Designing an antibody against a fimbrial protein

A lone phenylalanine stood out at this site on a gammaproteobacterial fimbrial protein: the only aromatic residue in a patch rich in glycine, alanine, serine and threonine. The binder was an antibody Fv, with heavy (HC) and light (LC) chains each numbered sequentially. Residues without a chain label belong to the target.

Target: ALEGTEFARAQLSEAMTLASGLKTKVSDIFSQDGSCPANTAATAGIEKDTDINGKYVAKVTTGGTAAASGGCTIVATMKASDVATPLRGKTLTLTLGNADKGSYTWACTSNADNKYLPKTCQTATTTTP

Starting binder: VH: EVQLVESGGGLIQPGGSLRLSCAASGLTLSDYVMHWVRQAPGKGLEWVSVLNLKGKTNYADSVKGRFTISRNNSKNTLYLQMNSLRAEDTAIYYCARALERGGFSWGQGTLVTVSS VL: DIQMTQSPSSVSASVGDRVTITCRASQGINTWLAWYQQKPGKAPQLLIYAADTLESGVPPRFSGSGSGTDFTLTITSLQPEDFASYYCQQNIDSNTATFGGGTKVEIK

Predicted structure:
Amino acid sequence: ALEGTEFARAQLSEAMTLASGLKTKVSDIFSQDGSCPANTAATAGIEKDTDINGKYVAKVTTGGTAAASGGCTIVATMKASDVATPLRGKTLTLTLGNADKGSYTWACTSNADNKYLPKTCQTATTTTP
Amino acid sequence: EVQLVESGGGLIQPGGSLRLSCAASGLTLSDYVMHWVRQAPGKGLEWVSVLNLKGKTNYADSVKGRFTISRNNSKNTLYLQMNSLRAEDTAIYYCARALERGGFSWGQGTLVTVSS
Amino acid sequence: DIQMTQSPSSVSASVGDRVTITCRASQGINTWLAWYQQKPGKAPQLLIYAADTLESGVPPRFSGSGSGTDFTLTITSLQPEDFASYYCQQNIDSNTATFGGGTKVEIK
Repeated sequence: ALEGTEFARAQLSEAMTLASGLKTKVSDIFSQDGSCPANTAATAGIEKDTDINGKYVAKVTTGGTAAASGGCTIVATMKASDVATPLRGKTLTLTLGNADKGSYTWACTSNADNKYLPKTCQTATTTTP
Repeated sequence: EVQLVESGGGLIQPGGSLRLSCAASGLTLSDYVMHWVRQAPGKGLEWVSVLNLKGKTNYADSVKGRFTISRNNSKNTLYLQMNSLRAEDTAIYYCARALERGGFSWGQGTLVTVSS
Repeated sequence: DIQMTQSPSSVSASVGDRVTITCRASQGINTWLAWYQQKPGKAPQLLIYAADTLESGVPPRFSGSGSGTDFTLTITSLQPEDFASYYCQQNIDSNTATFGGGTKVEIK
């Protein structure tokens, strides 16, 4: 069955794709205005958060607190149903950084278990030599 | 150590003007969105003004047209120029830094009293 | 403009009591909500950011919850140092901030 790790990873890939689709617009607004757009209603060419959805993703919400280093966020929230059980209601967050150093970065974090996450979103595991 | 220290408060007559200062140490003010927040005696917190990373400003309706927020980067100091002061402007004025994680970090405040 | 309605305006409680304070936003603010504690003559101090995350050094008897429009601050076993005023705050777009009206927690 596809309810295992492979199925969950495919569902989170949608979250990454939808969140990543907003990177450029959020970066442009930050660089021009010094602010982080919040899309609880449609704003600045970004749709309302609940209107940005997919098969497995309920919404994609922009926000965050601007500082010189970045701080804007893009949060994909997984649906509460019709999604692998360990992912229900979990989020994948992209956070704008390095903006004061001339090369914007987007760090990925999530409250889903590492085994379901793209490698770039995984938290480091503790190892003992 | 990060510190925000407000100064310039005092007693002023209605219609007068006063400039508040907020000197920062341990951080570069222009890297952060900065706010002024006030608190009338015995009352709650009231947002007053913001200065963003690109120098854009916004004000509460109660002070719009009378107050001006600004910054001097070489002195690492935030200002609130208050003109046409009214009795209802009497408050402790706090300088606040918006934190990337959420919420504000506050100075200790400076008291402005507007009274005949 | 986002209004923050905080209740109750005051509560009388004893050491050891559970205290619950609520905030309601007039429109969705996701989790961009902070809670502050303020003692008389002092500046507000950040307790909770992002609706549910404790600021460093804040005792675990404080907790926050909520998203969207309805938020709660809970003190699970009131201590003498917790008698103070509490405020919620939204700052969703960094262009304004709006505070709740405050809750004074007093000794019974």

All structures were computed, and each effect came from comparing modelled interfaces rather than from measurement. Every design was built on the best so far, called the working design, and judged against it.

The first design combined HC N52L and LC I92L. HC Asn52 had hydrogen-bonded to the Asp33 backbone, and LC Ile92 had rested on Ala38. Predicted binding was weaker. LC Leu92 kept Ala38 and added a backbone hydrogen bond with Gly64, while HC Leu52 lost its bond and only grazed Ser35. Neither swap could be blamed individually.

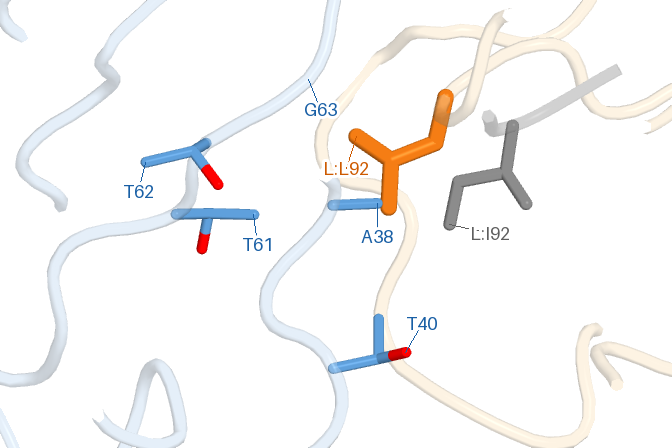
LC I92L near Ala38 and Thr61, with the old side chain gray, the new one orange and target residues blue. Each close-up shows one of several predicted models, with close polar atoms joined by dashes; only those that persist from model to model count as bonds in the text.

LC N30I replaced an asparagine that brushed Thr61. Binding was predicted to weaken. The isoleucine settled against Thr61, so the contacts did not explain the loss.

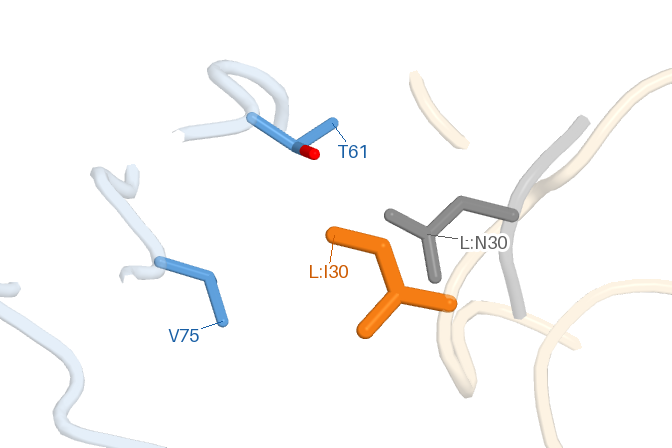
LC N30I beside Thr61 and Val75.

HC V33F and LC W32L changed a valine lying on Ala66 and a tryptophan covering Gly63 and Gly64. Predicted binding became much weaker, and the binder could not be placed reliably. Phenylalanine may have been too bulky, or leucine a poor substitute for a flat ring over exposed glycine backbone.

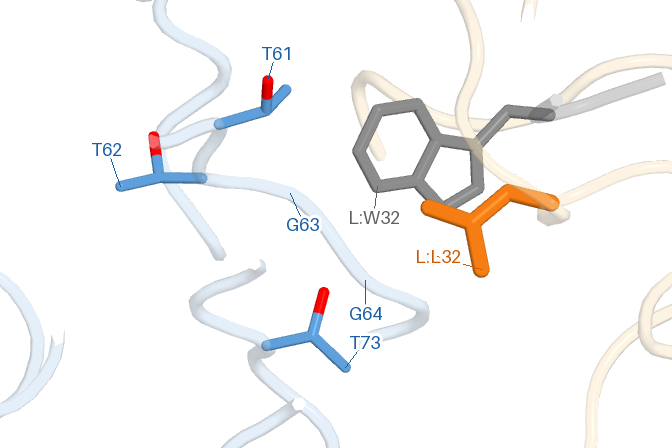
LC W32L near Gly63, Gly64 and Thr73.

Next came HC V33I with HC L53K, at the valine on Ala66 and a leucine touching Phe30, Ala66 and Ala67. The result was far weaker predicted binding, with no dependable pose. Putting a charge into that nonpolar patch was a plausible cause, though the isoleucine may have contributed.

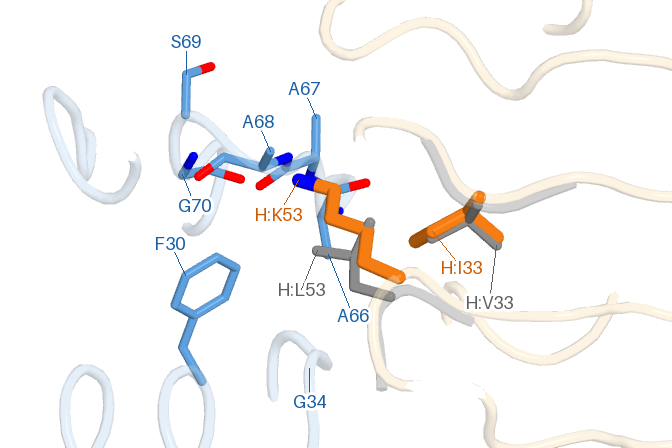
HC L53K and V33I near Phe30, Ala66 and Ala67, overlaid on the working design's pose.

HC D31W and HC K54W introduced tryptophans. HC Asp31 had met Ala68 through packing and a backbone hydrogen bond; HC Lys54 had bonded to the Ser31 backbone and leaned on Asp33 and Gly34. Predicted binding was much weaker and the arrangement uncertain. Either ring might have crowded the interface.

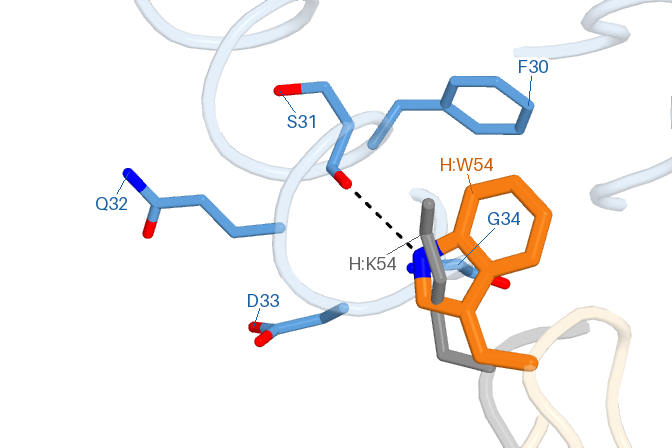
HC K54W near Ser31, Asp33 and Gly34.

HC L99S and HC E100L altered a leucine skimming Thr65 and a glutamate that lay on Ala67 and hydrogen-bonded to Ser69. This pair weakened predicted binding. HC Ser99 still skimmed Thr65 and HC Leu100 kept Ala67, but the Ser69 bond vanished, a possible reason for the decline.

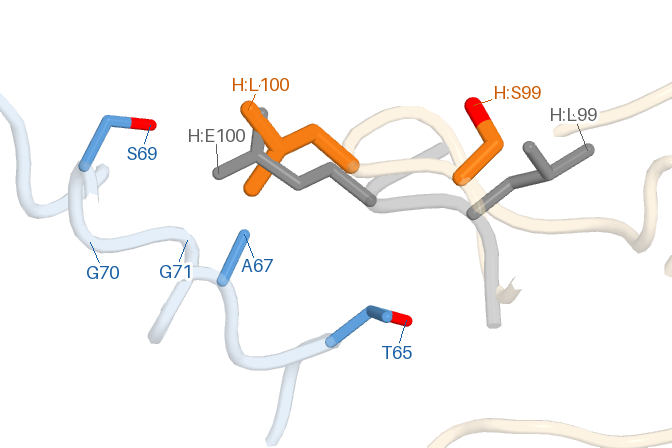
HC E100L and L99S near Thr65, Ala67 and Ser69.

HC L53F enlarged the leucine on Phe30, Ala66 and Ala67. Predicted binding was about the same. The ring kept those partners and reached Gly34 and Ala68, while HC Asn52 gained a bond to the Gly34 backbone and HC Lys54 packed against Ser31. There was apparently room for an aromatic but no reward, so leucine stayed.

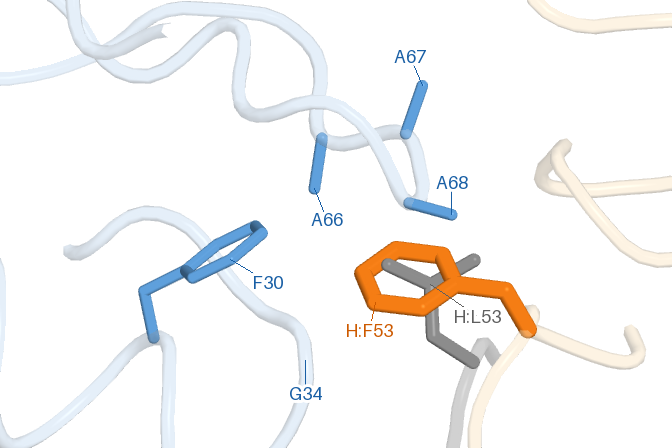
HC L53F among Phe30, Gly34, Ala66, Ala67 and Ala68.

HC L99R and LC S94R replaced the leucine near Thr65 and a serine lightly touching Gly64, Thr65 and Ala66. Far weaker binding was predicted, and no trustworthy pose emerged. That uncharged loop probably offered neither space nor a countercharge for arginine.

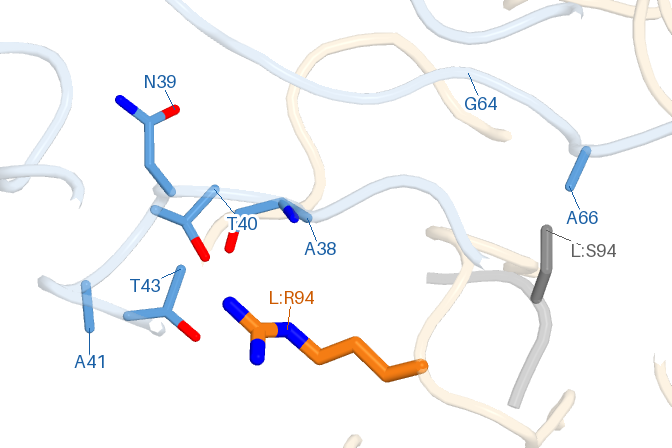
LC S94R near Ala38, Gly64 and Ala66, overlaid on the working design's pose.

HC V33L lengthened the valine on Ala66. It left predicted binding essentially unchanged. Leucine made the same contact, suggesting that its extra carbon found nothing useful, and valine was retained.

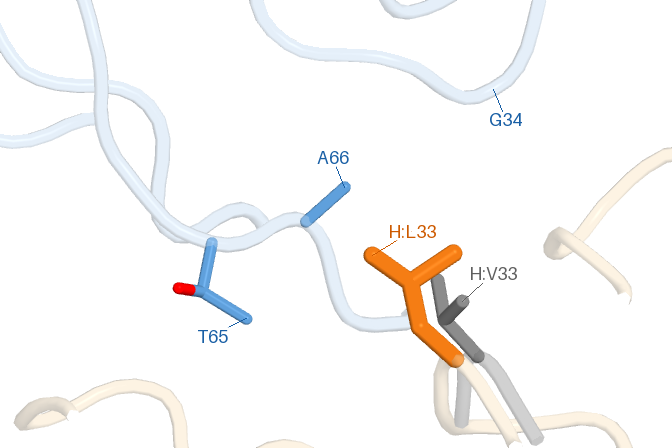
HC V33L beside Thr65 and Ala66.

LC N30I and LC I92L were then paired, replacing the asparagine near Thr61 and the isoleucine on Ala38. Predicted binding was much stronger, and this became the working design. LC Ile30 now reached Val75 as well as Thr61, while LC Leu92 lay on Thr61 and formed a backbone hydrogen bond with Gly64. LC Ser94 bonded to the Gly64 backbone and packed on Thr65, and LC Gln27 met Thr40, although LC Trp32 lost Gly64. Both swaps had appeared in weaker designs, so they may have cooperated, enclosing the methyl groups of Thr61 and Val75 and reseating the light chain.

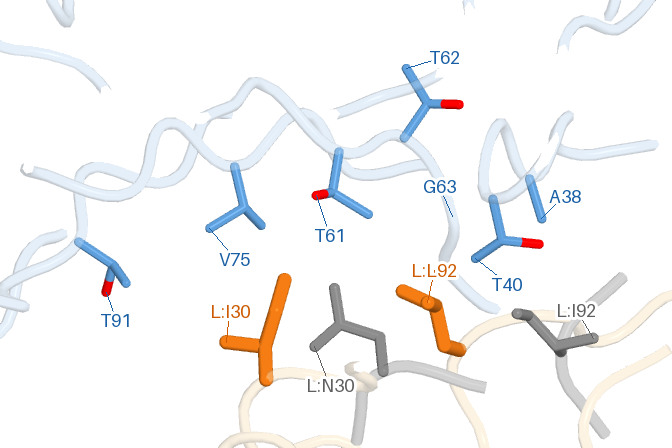
LC I92L and N30I around Ala38, Thr61 and Val75.

LC S94I replaced the serine engaging Gly64 and Thr65. Predicted binding turned far weaker. Isoleucine held no stable contact, and the bonds from LC Leu92 to Gly64 and from LC Asn95 to the Cys36 backbone also disappeared. A small polar residue here seemed to support its neighbours' hydrogen bonds.

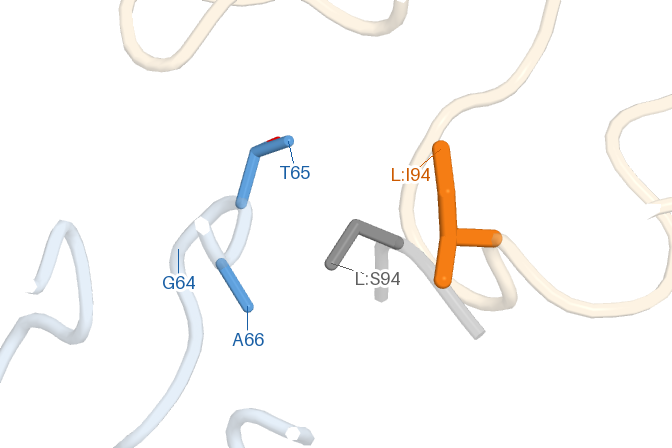
LC S94I beside Gly64, Thr65 and Ala66.

HC N52L returned alone, replacing the asparagine that bonded to the Asp33 backbone and touched Gly34. Predicted binding barely moved. Leucine rested on Ser35, perhaps offsetting the lost bond, and was not adopted.

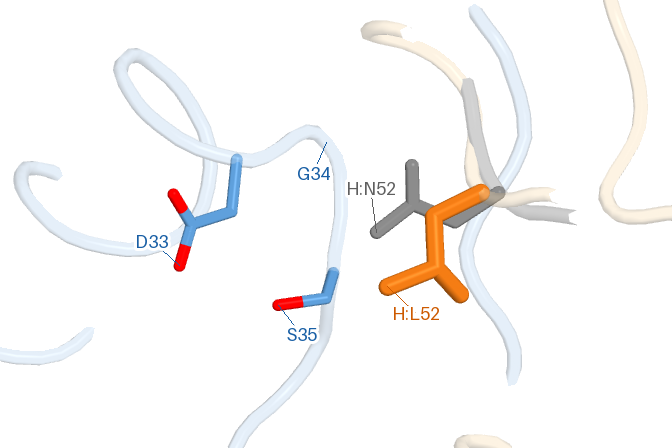
HC N52L beside Asp33, Gly34 and Ser35.

HC Y32P and LC L92Y changed a tyrosine grazing Ala67 and the leucine engaging Thr61 and Gly64. The pair gave much weaker predicted binding and no reliable placement. Proline could have distorted its loop, or the new tyrosine could have overfilled the space by Thr61.

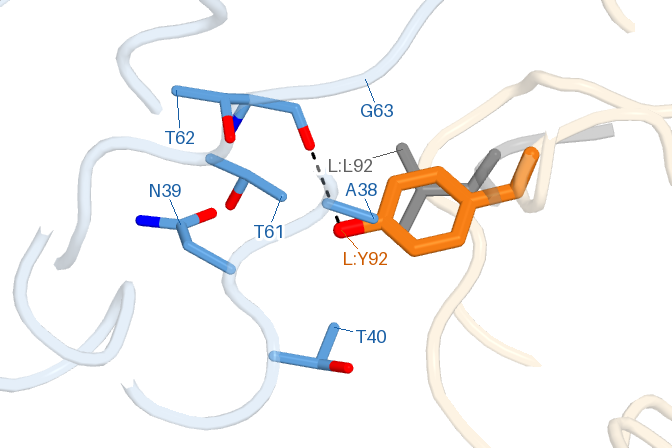
LC L92Y near Ala38, Thr61 and Gly63.

LC I30V shortened the isoleucine spanning Thr61 and Val75. Predicted binding weakened. Valine kept Thr61 but missed Val75. LC Trp32 regained Gly64, yet LC Ser94 lost Thr65 and LC Asn95 lost its Cys36 bond. Reaching Val75 appeared to matter.

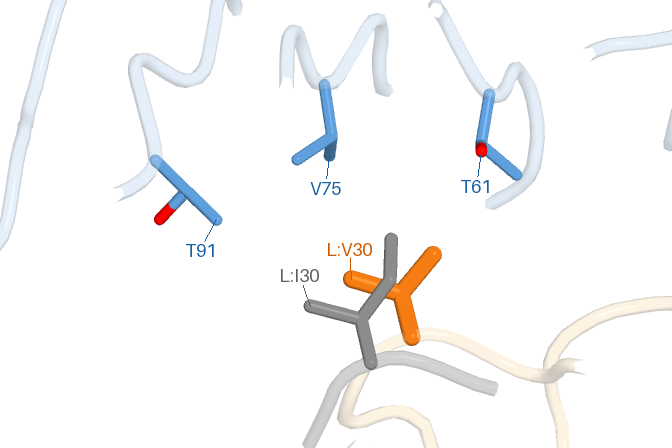
LC I30V near Thr61 and Val75.

HC E100M and LC L92Q replaced the glutamate engaging Ala67, Gly71 and Ser69, and the leucine at Thr61 and Gly64. Weaker predicted binding followed. Methionine kept the packing without the Ser69 bond, and glutamine shifted to Thr40. LC Asp93, LC Ser94 and LC Asn95 lost Ala38, Thr65 and Cys36 respectively, so either chain could have been responsible.

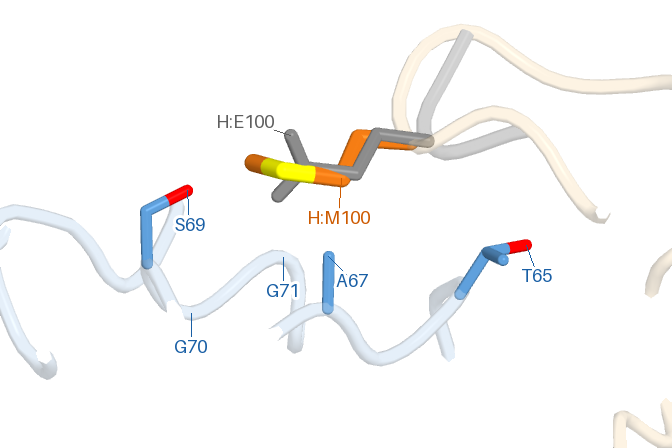
HC E100M near Ala67, Ser69 and Gly71.

HC E100T and LC L92S put shorter residues at those same positions, with the same contacts at stake. Predicted binding was far weaker. Threonine kept Ala67 and Gly71 but not Ser69, and serine merely brushed Ala38 and Gly63. LC Gln27 left Thr40, LC Asp93 left Ala38, and LC Ser94 lost its Gly64 bond. Removing leucine's bulk may have loosened the light chain, though that swap was not isolated.

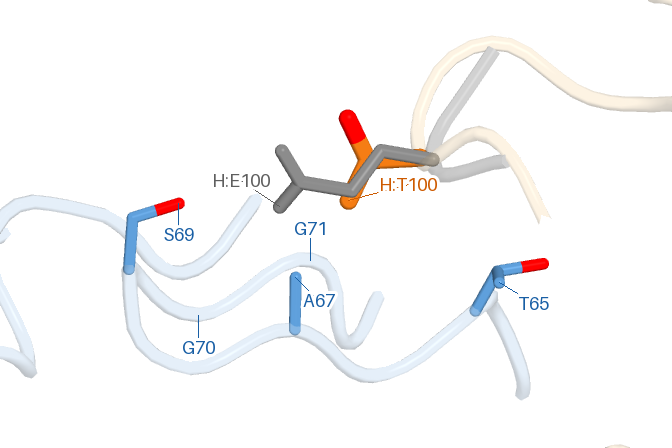
HC E100T near Ala67, Ser69 and Gly71.

LC N91T changed an asparagine lightly touching Gly64 and Thr65. Predicted binding was stronger, and the swap joined the working design. Threonine itself only grazed Thr65, but LC Trp32 regained Gly64 and LC Ile2 met Thr40. The benefit was probably indirect, through the positioning of nearby residues.

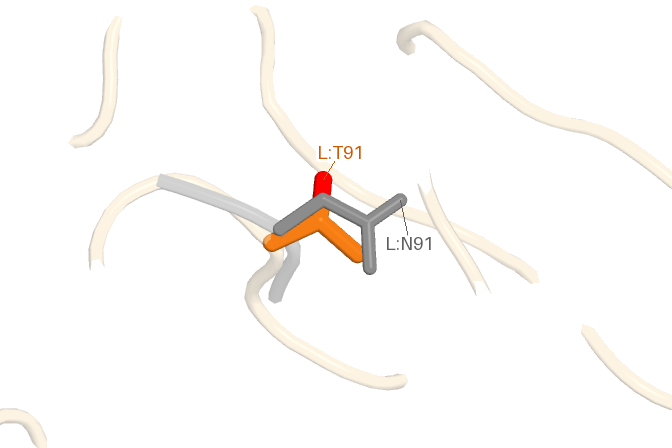
LC N91T, with no target residue close enough to be drawn.

The best design overall carried LC N30I, N91T and I92L on an unchanged heavy chain. Its interface was modelled with confidence, and its predicted binding was far stronger than at the start.

Final binder: VH: EVQLVESGGGLIQPGGSLRLSCAASGLTLSDYVMHWVRQAPGKGLEWVSVLNLKGKTNYADSVKGRFTISRNNSKNTLYLQMNSLRAEDTAIYYCARALERGGFSWGQGTLVTVSS VL: DIQMTQSPSSVSASVGDRVTITCRASQGIITWLAWYQQKPGKAPQLLIYAADTLESGVPPRFSGSGSGTDFTLTITSLQPEDFASYYCQQTLDSNTATFGGGTKVEIK

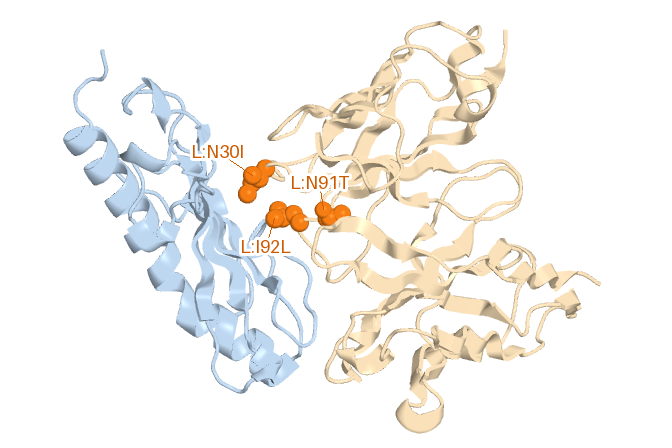
The final complex, with the target pale blue, the binder pale orange and the changed side chains as orange spheres.

For this target, the predictions favored aliphatic packing around Thr61 and Val75, supplied by LC Ile30 and LC Leu92 together, and hydrogen bonds to exposed loop backbone. LC position 94 preferred a small polar serine facing Gly64, and LC position 91 preferred threonine to asparagine. LC Asn95 bonded to Cys36, and LC Trp32 covered Gly64 and Thr73.

On the heavy chain, the predictions supported leucine or phenylalanine at position 53 against Phe30, and valine or leucine at position 33 against Ala66. HC Asp31 held Ala68, HC Lys56 formed a salt bridge with Asp33, and HC position 52 tolerated asparagine or leucine. HC Glu100 seemed worth keeping, though it was never changed alone and its Ser69 bond was absent from the final model.

The clearest things to avoid were isoleucine at LC position 94 and shortening LC Ile30. Designs adding large aromatics at HC positions 31, 33 or 54 or LC position 92, or positive charges near the uncharged loop, also had much weaker predicted binding, but those warnings rested on paired swaps.